Mutating a Nanobody Against Sulfurtransferase DsrE

The target is sulfurtransferase DsrE from Pseudomonadota: MSLCFAILVTGQPYSDQSSQTALDFCKAIIERHHTIYRVFFFNDGVHCANRLITPPQDETSISKQWLTLQGSHNLDMVVCVSSALRRGIIDQKEAERYNLDSHNMSQGFSIGGLGQWVDACINADRIIRFGS

The starting nanobody, numbered sequentially like the target, is: QVQLQESGGGLVQAGGSLRLSCAASGSIIRNNLVGWYRQAPGKQREFVAISWLGVIEYAGSVKGRFTISRDNAKNTVYLQMNSLEPEDTAVYYCNVIDPDNLYWGQGTQVTVSA

Backbone model:
């Protein structure tokens, strides 16, 4: 039986293992022929979309791992706009809106709101949270 | 099982105010996503307001007129509706999303007369 999942990521990457666990879970359920309705990044989880975070050598960036997964399986990866702006995670559109001279959000993520998380919860068979 | 019950609906003239309440039978309001949705006759249920962990979002049509709030001690969610318009006529539903479950209330009718 194929299940549809709504995935919530709230943990800060590199500060705890919840982001990496979310990545591993997503890979595992896709490998088992399940689907992901949406991955929603909220609170500290929005840092997963920061393309400027540079881990030590020999480590793969969390942002790049999400982008690889998004590209391979066309994931709908949504970053909470309020959580992102408050934490300095900004795409080009929001940077222009706030008259900022730079932006740091990875291209494979999109900005969205809590309504998109609720939509995923309504339409998915399972709701899974990674982080506190 | 936890149940949600809305109250405070009714008939009000345009320009008036109502305060909706959504009481939970269990302790599920603290730290969880709470929201209000509405459904007018013959239309799809639509988003009104959502609150979670310090983030609050409103539908464009109600922003500035409606305010969502919660009282964790009373296990209750509120929707203060000011400057009501006939277009606000609908059945209003509250919801709560905890880590594993989505809960809906039974709905309360709001009717705004011209």
């Amino acid at each position: 039986m194929s299940l549809c999942f709504a995935i919530l990521v709230t943990g800060q990457p590199y500060s705890d293992q919840s982001s990496q666990t979310a990545l591993d879970f997503c890979k595992a359920i896709i490998e088992r022929h399940h689907t992901i309705y949406r991955v929603f990044f909220f609170n500290d989880g929005v840092h997963c979309a920061n393309r400027l975070i540079t881990p030590p050598q020999d480590e793969t960036s969390i942002s790049k791992q999400w982008l690889t997964l998004q590209g391979s399986h066309n994931l709908d990866m949504v970053v909470c706009v309020s959580s992102a702006l408050r934490r300095g995670i900004i795409d080009q559109k929001e940077a222009e809106r706030y008259n900022l001279d730079s932006h740091n959000m990875s291209q494979g993520f999109s900005i969205g709101g809590l309504g998109q998380w609720v939509d995923a919860c309504i339409n998915a068979d399972r709701i899974i949270r990674f982080g506190s | 099982q936890v149940q949600l019950q809305e109250s405070g609906g009714g008939l009000v003239q345009a320009g008036g105010s109502l305060r909706l309440s959504c009481a939970a039978s269990g302790s599920i309001i603290r730290n969880n996503l709470v929201g209000w949705y509405r459904q007018a006759p013959g239309k799809q249920r639509e988003f009104v307001a959502i609150s979670w962990l310090g983030v609050i979002e409103y539908a464009g049509s109600v922003k500035g007129r409606f305010t969502i709030s919660r009282d964790n001690a009373k296990n209750t969610v509120y929707l203060q509706m000011n400057s009501l318009e006939p277009e606000d006529t609908a059945v209003y539903y509250c919801n709560v999303i905890d880590p594993d479950n989505l809960y809906w209330g039974q709905g309360t009718q709001v009717t705004v007369s011209a």

All structures here are computer models, and every effect on binding is predicted from them rather than measured.

Mutant 1. The mutation Leu102Trp enlarges a residue in the binder's CDR3 that rests against Ile122, on a helix of the target. The model says that it greatly weakens the interface. The mutant cannot be placed reliably on the target, so its contacts are unknown, but a rigid double ring may fit poorly where leucine lies. The starting design remains the parent, the best design so far and the one that receives the next mutation.

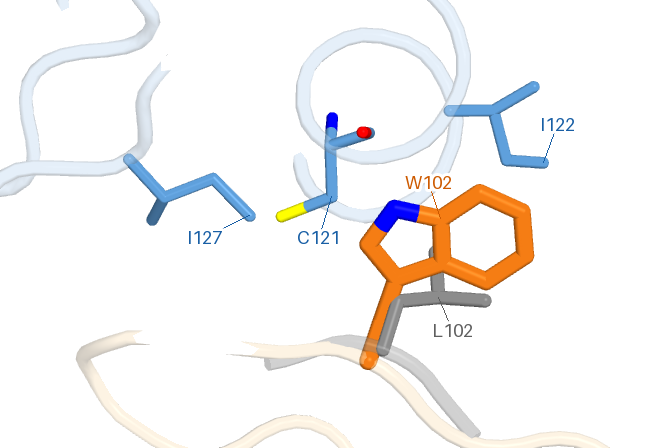
Leu102Trp beside target Cys121, Ile122 and Ile127, with the old side chain in gray, the new one in orange and the target's residues in blue. Here and below, any dashes link polar atoms that lie close in one sampled model; the text follows the consensus of the predictions, so the two can differ.

Mutant 2. Leu33Ile changes a CDR1 residue that contacts the target's helical Val118. As far as predicted binding goes, the mutation is highly detrimental, and it is dropped. No dependable binding arrangement emerges. Isoleucine has the same atoms as leucine but branches nearer the backbone, which suggests that shape matters here as well as hydrophobicity.

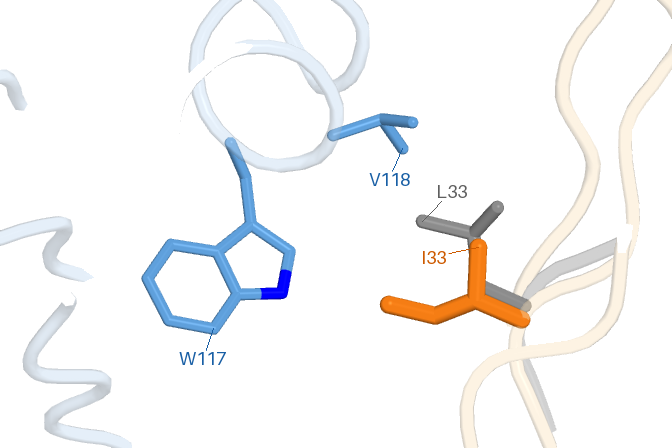
Leu33Ile with target Trp117 and Val118.

Mutant 3. Leu102Tyr puts a phenolic ring in place of the CDR3 leucine that meets target Ile122. The mutant is predicted to be a much worse binder than the parent, which is kept. Its position on the target is uncertain. With tryptophan and tyrosine each tested alone, the likely lesson is that this site suits a compact aliphatic group better than a broad, flat ring.

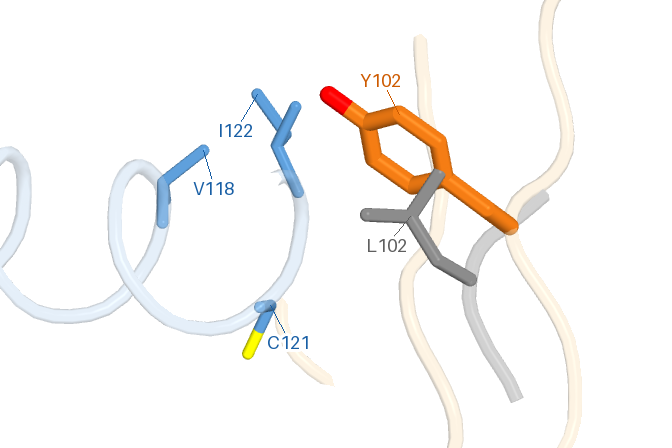
Leu102Tyr with target Val118, Cys121 and Ile122.

Mutant 4. Ile50Leu and Glu57Gly alter two CDR2 residues that touch target Leu114. The binder's Glu57 also contacts target Gly113 and forms a hydrogen bond to the backbone of Leu114. Should the binder carry both mutations, its affinity is expected to fall, so neither is retained. The modelled complex is too uncertain to interpret. Glycine has no side chain to make the hydrogen bond, but the altered branching at position 50 could also be responsible.

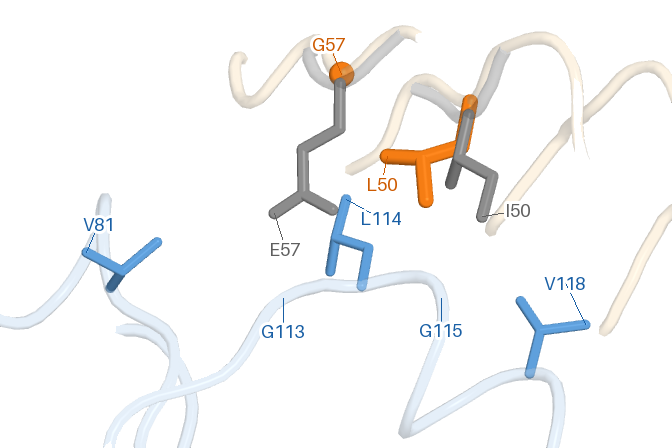
Ile50Leu and Glu57Gly, laid onto the parent's pose, with target Val81, Gly113, Leu114, Gly115 and Val118.

Mutant 5. Glu57Ser shortens the CDR2 side chain that bonds to the backbone of target Leu114, while Leu102Met replaces the CDR3 contact with target Ile122. In this mutant, predicted recognition of the target is far poorer than in the parent, and both mutations are discarded. The model finds no convincing placement. Serine may be too short to reach the backbone, and flexible methionine may fit less snugly than leucine, but the two effects cannot be separated.

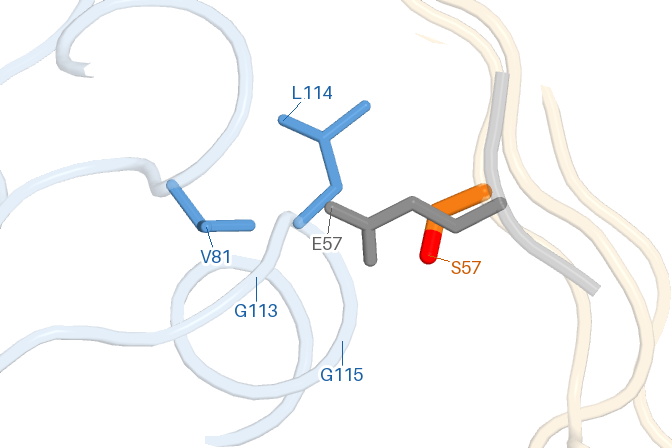
Glu57Ser with target Val81, Gly113, Leu114 and Gly115.

Mutant 6. Asn95Trp introduces a large aromatic group at the base of CDR3, where asparagine only grazes target Val118. The model says that the mutation weakens the interface, and the parent stands. There is no trustworthy complex to inspect. Since the binder's Leu33 and Tyr37 already lie against Val118, there may be little room for tryptophan. A light contact need not signal an empty pocket.

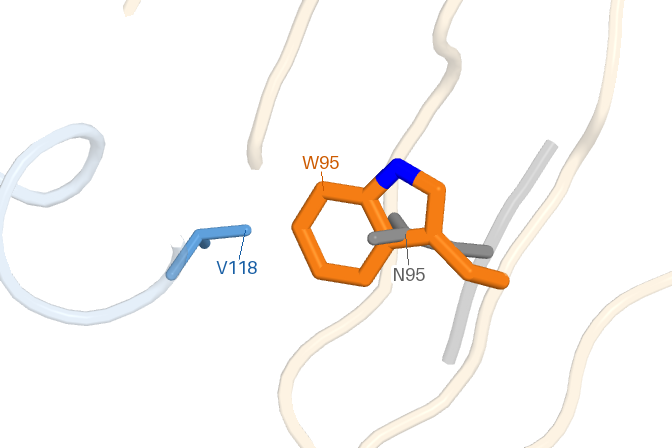
Asn95Trp with target Val118.

Mutant 7. Glu57Trp replaces the CDR2 glutamate beside target Gly113 and Leu114, and Pro99Asp replaces a CDR3 proline that leans on Arg129, in a strand of the target. For predicted binding the pair is severely detrimental, and it is not carried forward. Aspartate might seem a natural partner for arginine, but no reliable pose exists to show a salt bridge. Tryptophan's bulk, the removal of glutamate's hydrogen bond or the change in CDR3 could each account for the result.

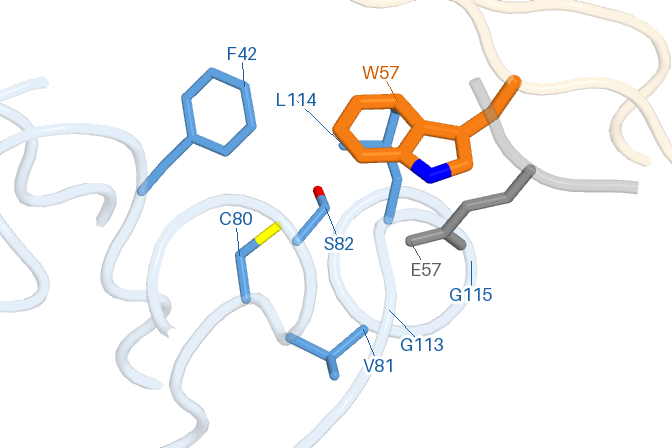
Glu57Trp with target Phe42, Cys80, Val81, Ser82, Gly113, Leu114 and Gly115.

Mutant 8. Trp52Phe and Ile97Val make two hydrophobic side chains smaller. In CDR2, Trp52 contacts target Leu8, Phe42, Leu114 and Trp117; in CDR3, Ile97 contacts target Val118 and Cys121. The mutant is predicted to be a much better binder than the parent, and it becomes the new parent. Phe52 keeps Leu8, Phe42 and Leu114 and exchanges Trp117 for Arg129, while Val97 keeps only Cys121. The binder's Val55 loses touch with target Ser82, but new hydrogen bonds run from the backbone of binder Asn31 to target Arg129 and from the backbone of binder Leu53 to target Asn43. Less bulk plausibly lets the loops settle where these bonds can form, although neither mutation can be credited alone.

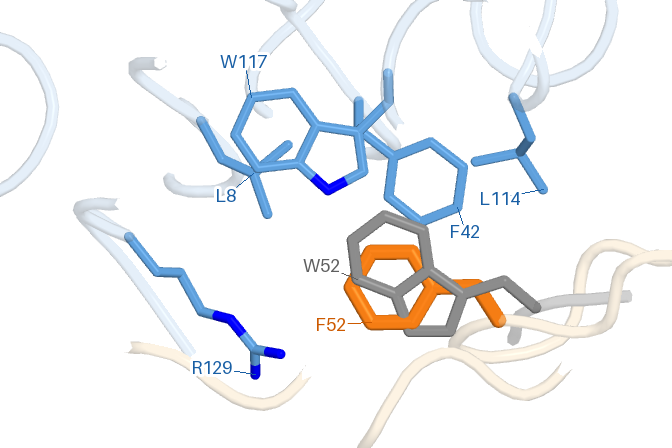
Trp52Phe with target Leu8, Phe42, Leu114, Trp117 and Arg129.

Mutant 9. Asn32Asp places a negative charge on a CDR1 residue that brushes target Arg129. With it comes Glu57Leu, at the CDR2 residue bonded to the backbone of target Leu114. Should the binder carry both, its affinity is expected to fall steeply, so the parent is unchanged. The mutant's placement is unresolved. Leucine cannot supply glutamate's hydrogen bond, which is one possible cause, and the effect of the aspartate alone is unknown.

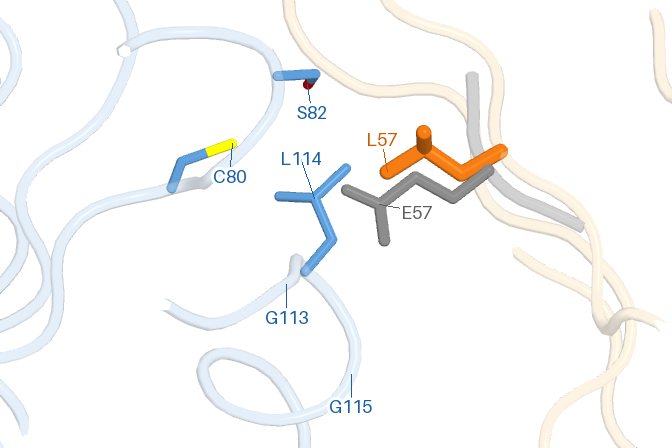
Glu57Leu, laid onto the parent's pose, with target Cys80, Ser82, Gly113, Leu114 and Gly115.

Mutant 10. Asp98Thr removes a negative charge from a CDR3 residue in only marginal contact with Ile127, on a target strand. Predicted recognition of the target improves over the parent, and Thr98 is carried forward. Threonine makes the same faint contact, so the contacts do not explain the gain. A neutral residue may be easier to accommodate near a hydrophobic surface, or its branched side chain may steady the loop.

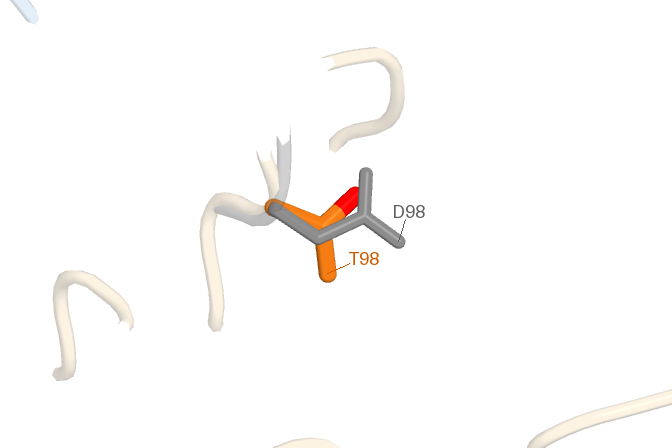
Asp98Thr, with no target residue close enough to be drawn.

Mutant 11. Leu53Ile changes a CDR2 residue that lies against target Phe42 and bonds through its backbone to target Asn43. Leu102Gly removes a CDR3 side chain that, in the current parent, touches target Cys121 as well as Ile122. The model says that together they greatly weaken the interface, and both are left behind. It offers no credible pose. Glycine gives up a hydrophobic contact and may loosen CDR3, while isoleucine could disturb the bonded backbone of CDR2; either might be the cause.

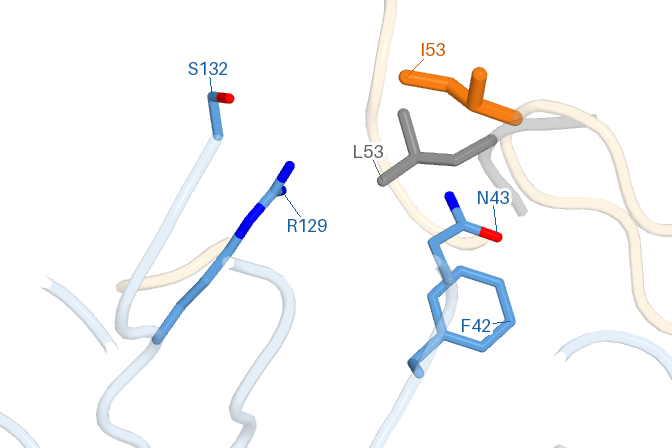
Leu53Ile, laid onto the parent's pose, with target Phe42, Asn43, Arg129 and Ser132.

Mutant 12. Pro99Arg puts a long, positively charged side chain where the CDR3 proline rests on target Arg129. As far as predicted binding goes, it is highly beneficial, and this mutant becomes the parent. Arg99 still lies against Arg129 and adds hydrogen bonds to the backbone of target Arg129 and Gly131, while binder Leu102 loses its contact with target Cys121. The two arginines bring like charges close together, yet the new bonds apparently outweigh any repulsion. A charged target residue also has a backbone, whose carbonyl oxygen is a good acceptor for arginine's donor groups.

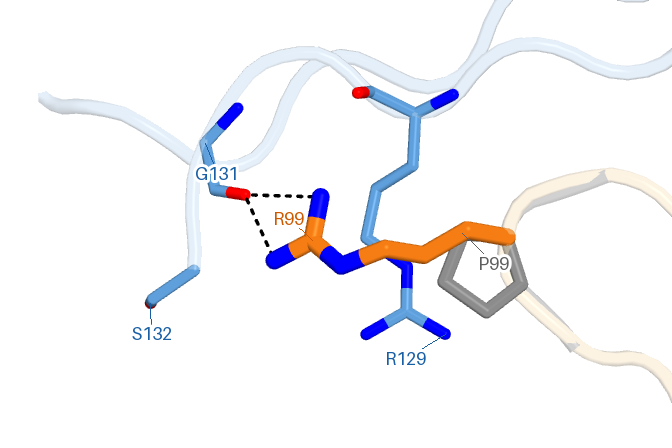
Pro99Arg with target Arg129, Gly131 and Ser132.

Mutant 13. Phe52Trp and Val55Ile enlarge two CDR2 residues. Phe52 touches target Leu8, Phe42, Leu114 and Arg129, and Val55 touches target Phe42 and Leu114. The mutant is predicted to be a worse binder than the parent and is set aside. Both positions keep their partners, and Ile55 also reaches target Ser82. However, the backbone hydrogen bonds from binder Asn31 to target Arg129 and from binder Leu53 to target Asn43 disappear, as does a bond that the parent's Asn32 now makes to Arg129. The added bulk probably holds the loops away from these partners. This agrees with mutant 8, although position 52 again does not change alone.

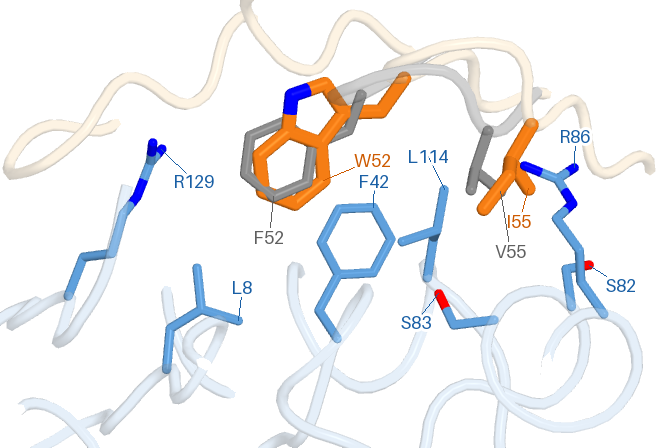
Phe52Trp and Val55Ile with target Leu8, Phe42, Ser82, Ser83, Arg86, Leu114 and Arg129.

Mutant 14. Arg99Gln substitutes a neutral amide for the CDR3 arginine that bonds to the backbone of target Arg129 and Gly131. Should the binder carry it, its affinity is expected to fall, so Arg99 stays. Gln99 still touches Arg129 and avoids the pairing of like charges, and binder Leu102 regains target Cys121, but the bonds from position 99 to the backbone are gone. This supports the inference that arginine's reach and hydrogen bond donors are worth more than its charge costs.

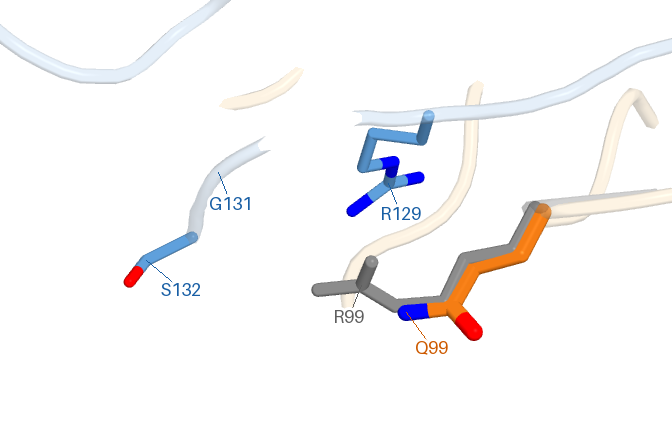
Arg99Gln with target Arg129, Gly131 and Ser132.

Mutant 15. Val97Leu lengthens the CDR3 side chain that meets target Cys121. Predicted recognition is far poorer than in the parent, which keeps its valine. Leu97 maintains the Cys121 contact, but binder Asn31 and Asn32 lose their hydrogen bonds to target Arg129, and framework Tyr37 parts from target Val118. Losses so far along the chain suggest that the larger side chain acts as a wedge and shifts the whole binder.

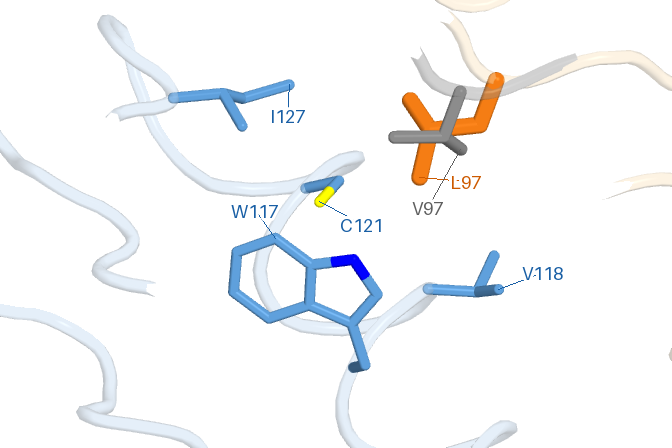
Val97Leu with target Trp117, Val118, Cys121 and Ile127.

Mutant 16. Val97Met tests an unbranched, flexible side chain at the same contact with target Cys121. The model says that it greatly weakens the interface, and it is not adopted. Met97 reaches target Trp117 and Ile127 in addition to Cys121, yet binder Asn31 and Asn32 again lose their bonds to target Arg129. The extra hydrophobic contact evidently does not compensate. Leucine and methionine together point to a size limit at position 97.

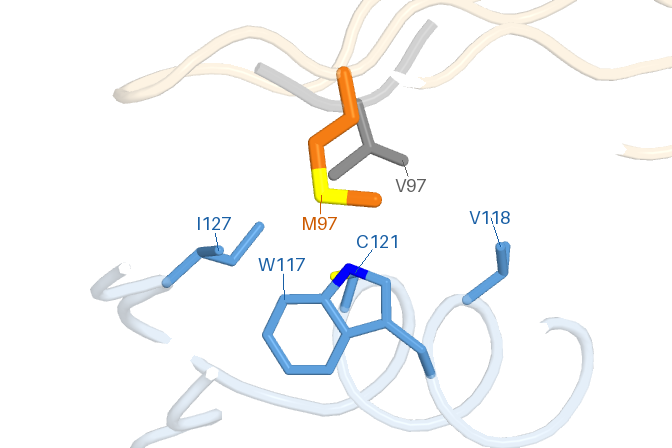
Val97Met with target Trp117, Val118, Cys121 and Ile127.

Mutant 17. Asn31Ala trims a CDR1 residue whose hydrogen bond to target Arg129 comes from its backbone. For predicted binding the mutation is detrimental, and Asn31 is retained. Ala31 merely skims Arg129. Binder Leu102 picks up target Cys121, but binder Asn32 loses its bond to Arg129, and binder Leu53 its bond to target Asn43. Alanine has the same backbone atoms as asparagine, so the effect is probably indirect: the asparagine side chain may help hold CDR1 in shape.

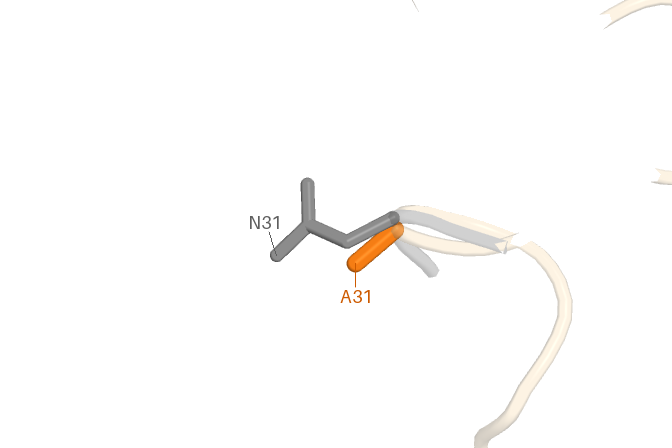
Asn31Ala, with no target residue close enough to be drawn.

Mutant 18. Glu57Leu replaces the CDR2 residue that touches target Gly113 and bonds to the backbone of Leu114, while Val97Ile restores the original CDR3 residue beside target Cys121. The mutant is predicted to be a much worse binder than the parent, and neither mutation is kept. No well-defined complex results. The missing hydrogen bond and the added bulk at position 97 are both plausible causes, and this pairing cannot distinguish them.

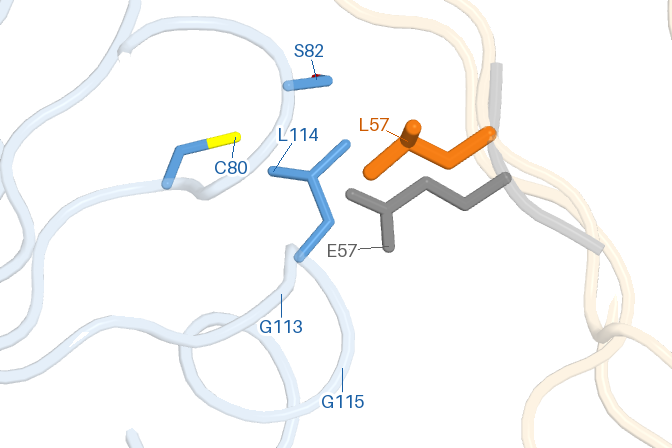
Glu57Leu with target Cys80, Ser82, Gly113, Leu114 and Gly115.

The best design overall is mutant 12, which carries Trp52Phe, Ile97Val, Asp98Thr and Pro99Arg. Its interface is modelled with confidence, and it is predicted to bind far better than the starting nanobody.

Its sequence is: QVQLQESGGGLVQAGGSLRLSCAASGSIIRNNLVGWYRQAPGKQREFVAISFLGVIEYAGSVKGRFTISRDNAKNTVYLQMNSLEPEDTAVYYCNVVTRDNLYWGQGTQVTVSA

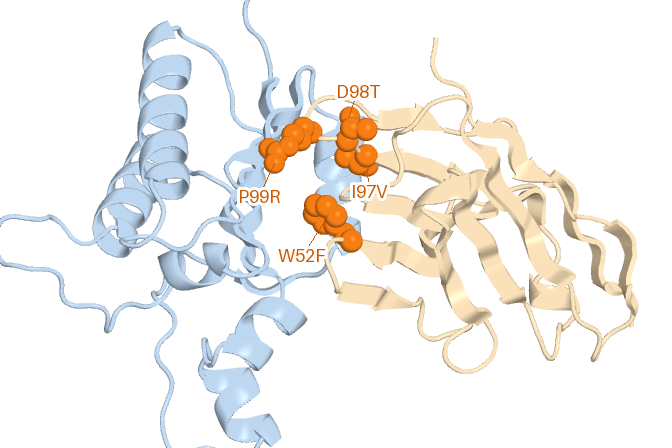
The whole final complex, with the target in pale blue, the binder in pale orange and the side chains that differ from the start as orange spheres.

For this target, the predictions favor a hydrophobic center filled with side chains of modest size. On the target's helical surface, binder Leu33 and Tyr37 cover Val118, Val97 meets Cys121, and Leu102 and Trp104 cover Ile122. In CDR2, Ile50, Phe52, Leu53 and Val55 share the patch formed by target Leu8, Phe42 and Leu114. Valine is preferred at position 97 and leucine at 33 and 102. Phenylalanine appears preferable to tryptophan at 52, although that comparison always involves a second mutation.

Around this center, the predictions favor hydrogen bonds. Target Arg129 is the main partner, engaged by binder Asn31, Asn32 and Arg99, with the long arginine also reaching the backbone of target Gly131. Neutral threonine is preferred to aspartate at position 98. The backbone of binder Leu53 bonds to target Asn43, and binder Glu57 bonds to the backbone of target Leu114. Keeping that glutamate is prudent, since every mutant lacking it fares worse, though none tests its loss alone.

The changes that the predictions disfavor are large rings at positions 95 and 102, longer side chains at 97, isoleucine at 33, and shortening Asn31 or Arg99. Above all, they argue against added bulk that gains hydrophobic contact at the expense of the surrounding hydrogen bonds.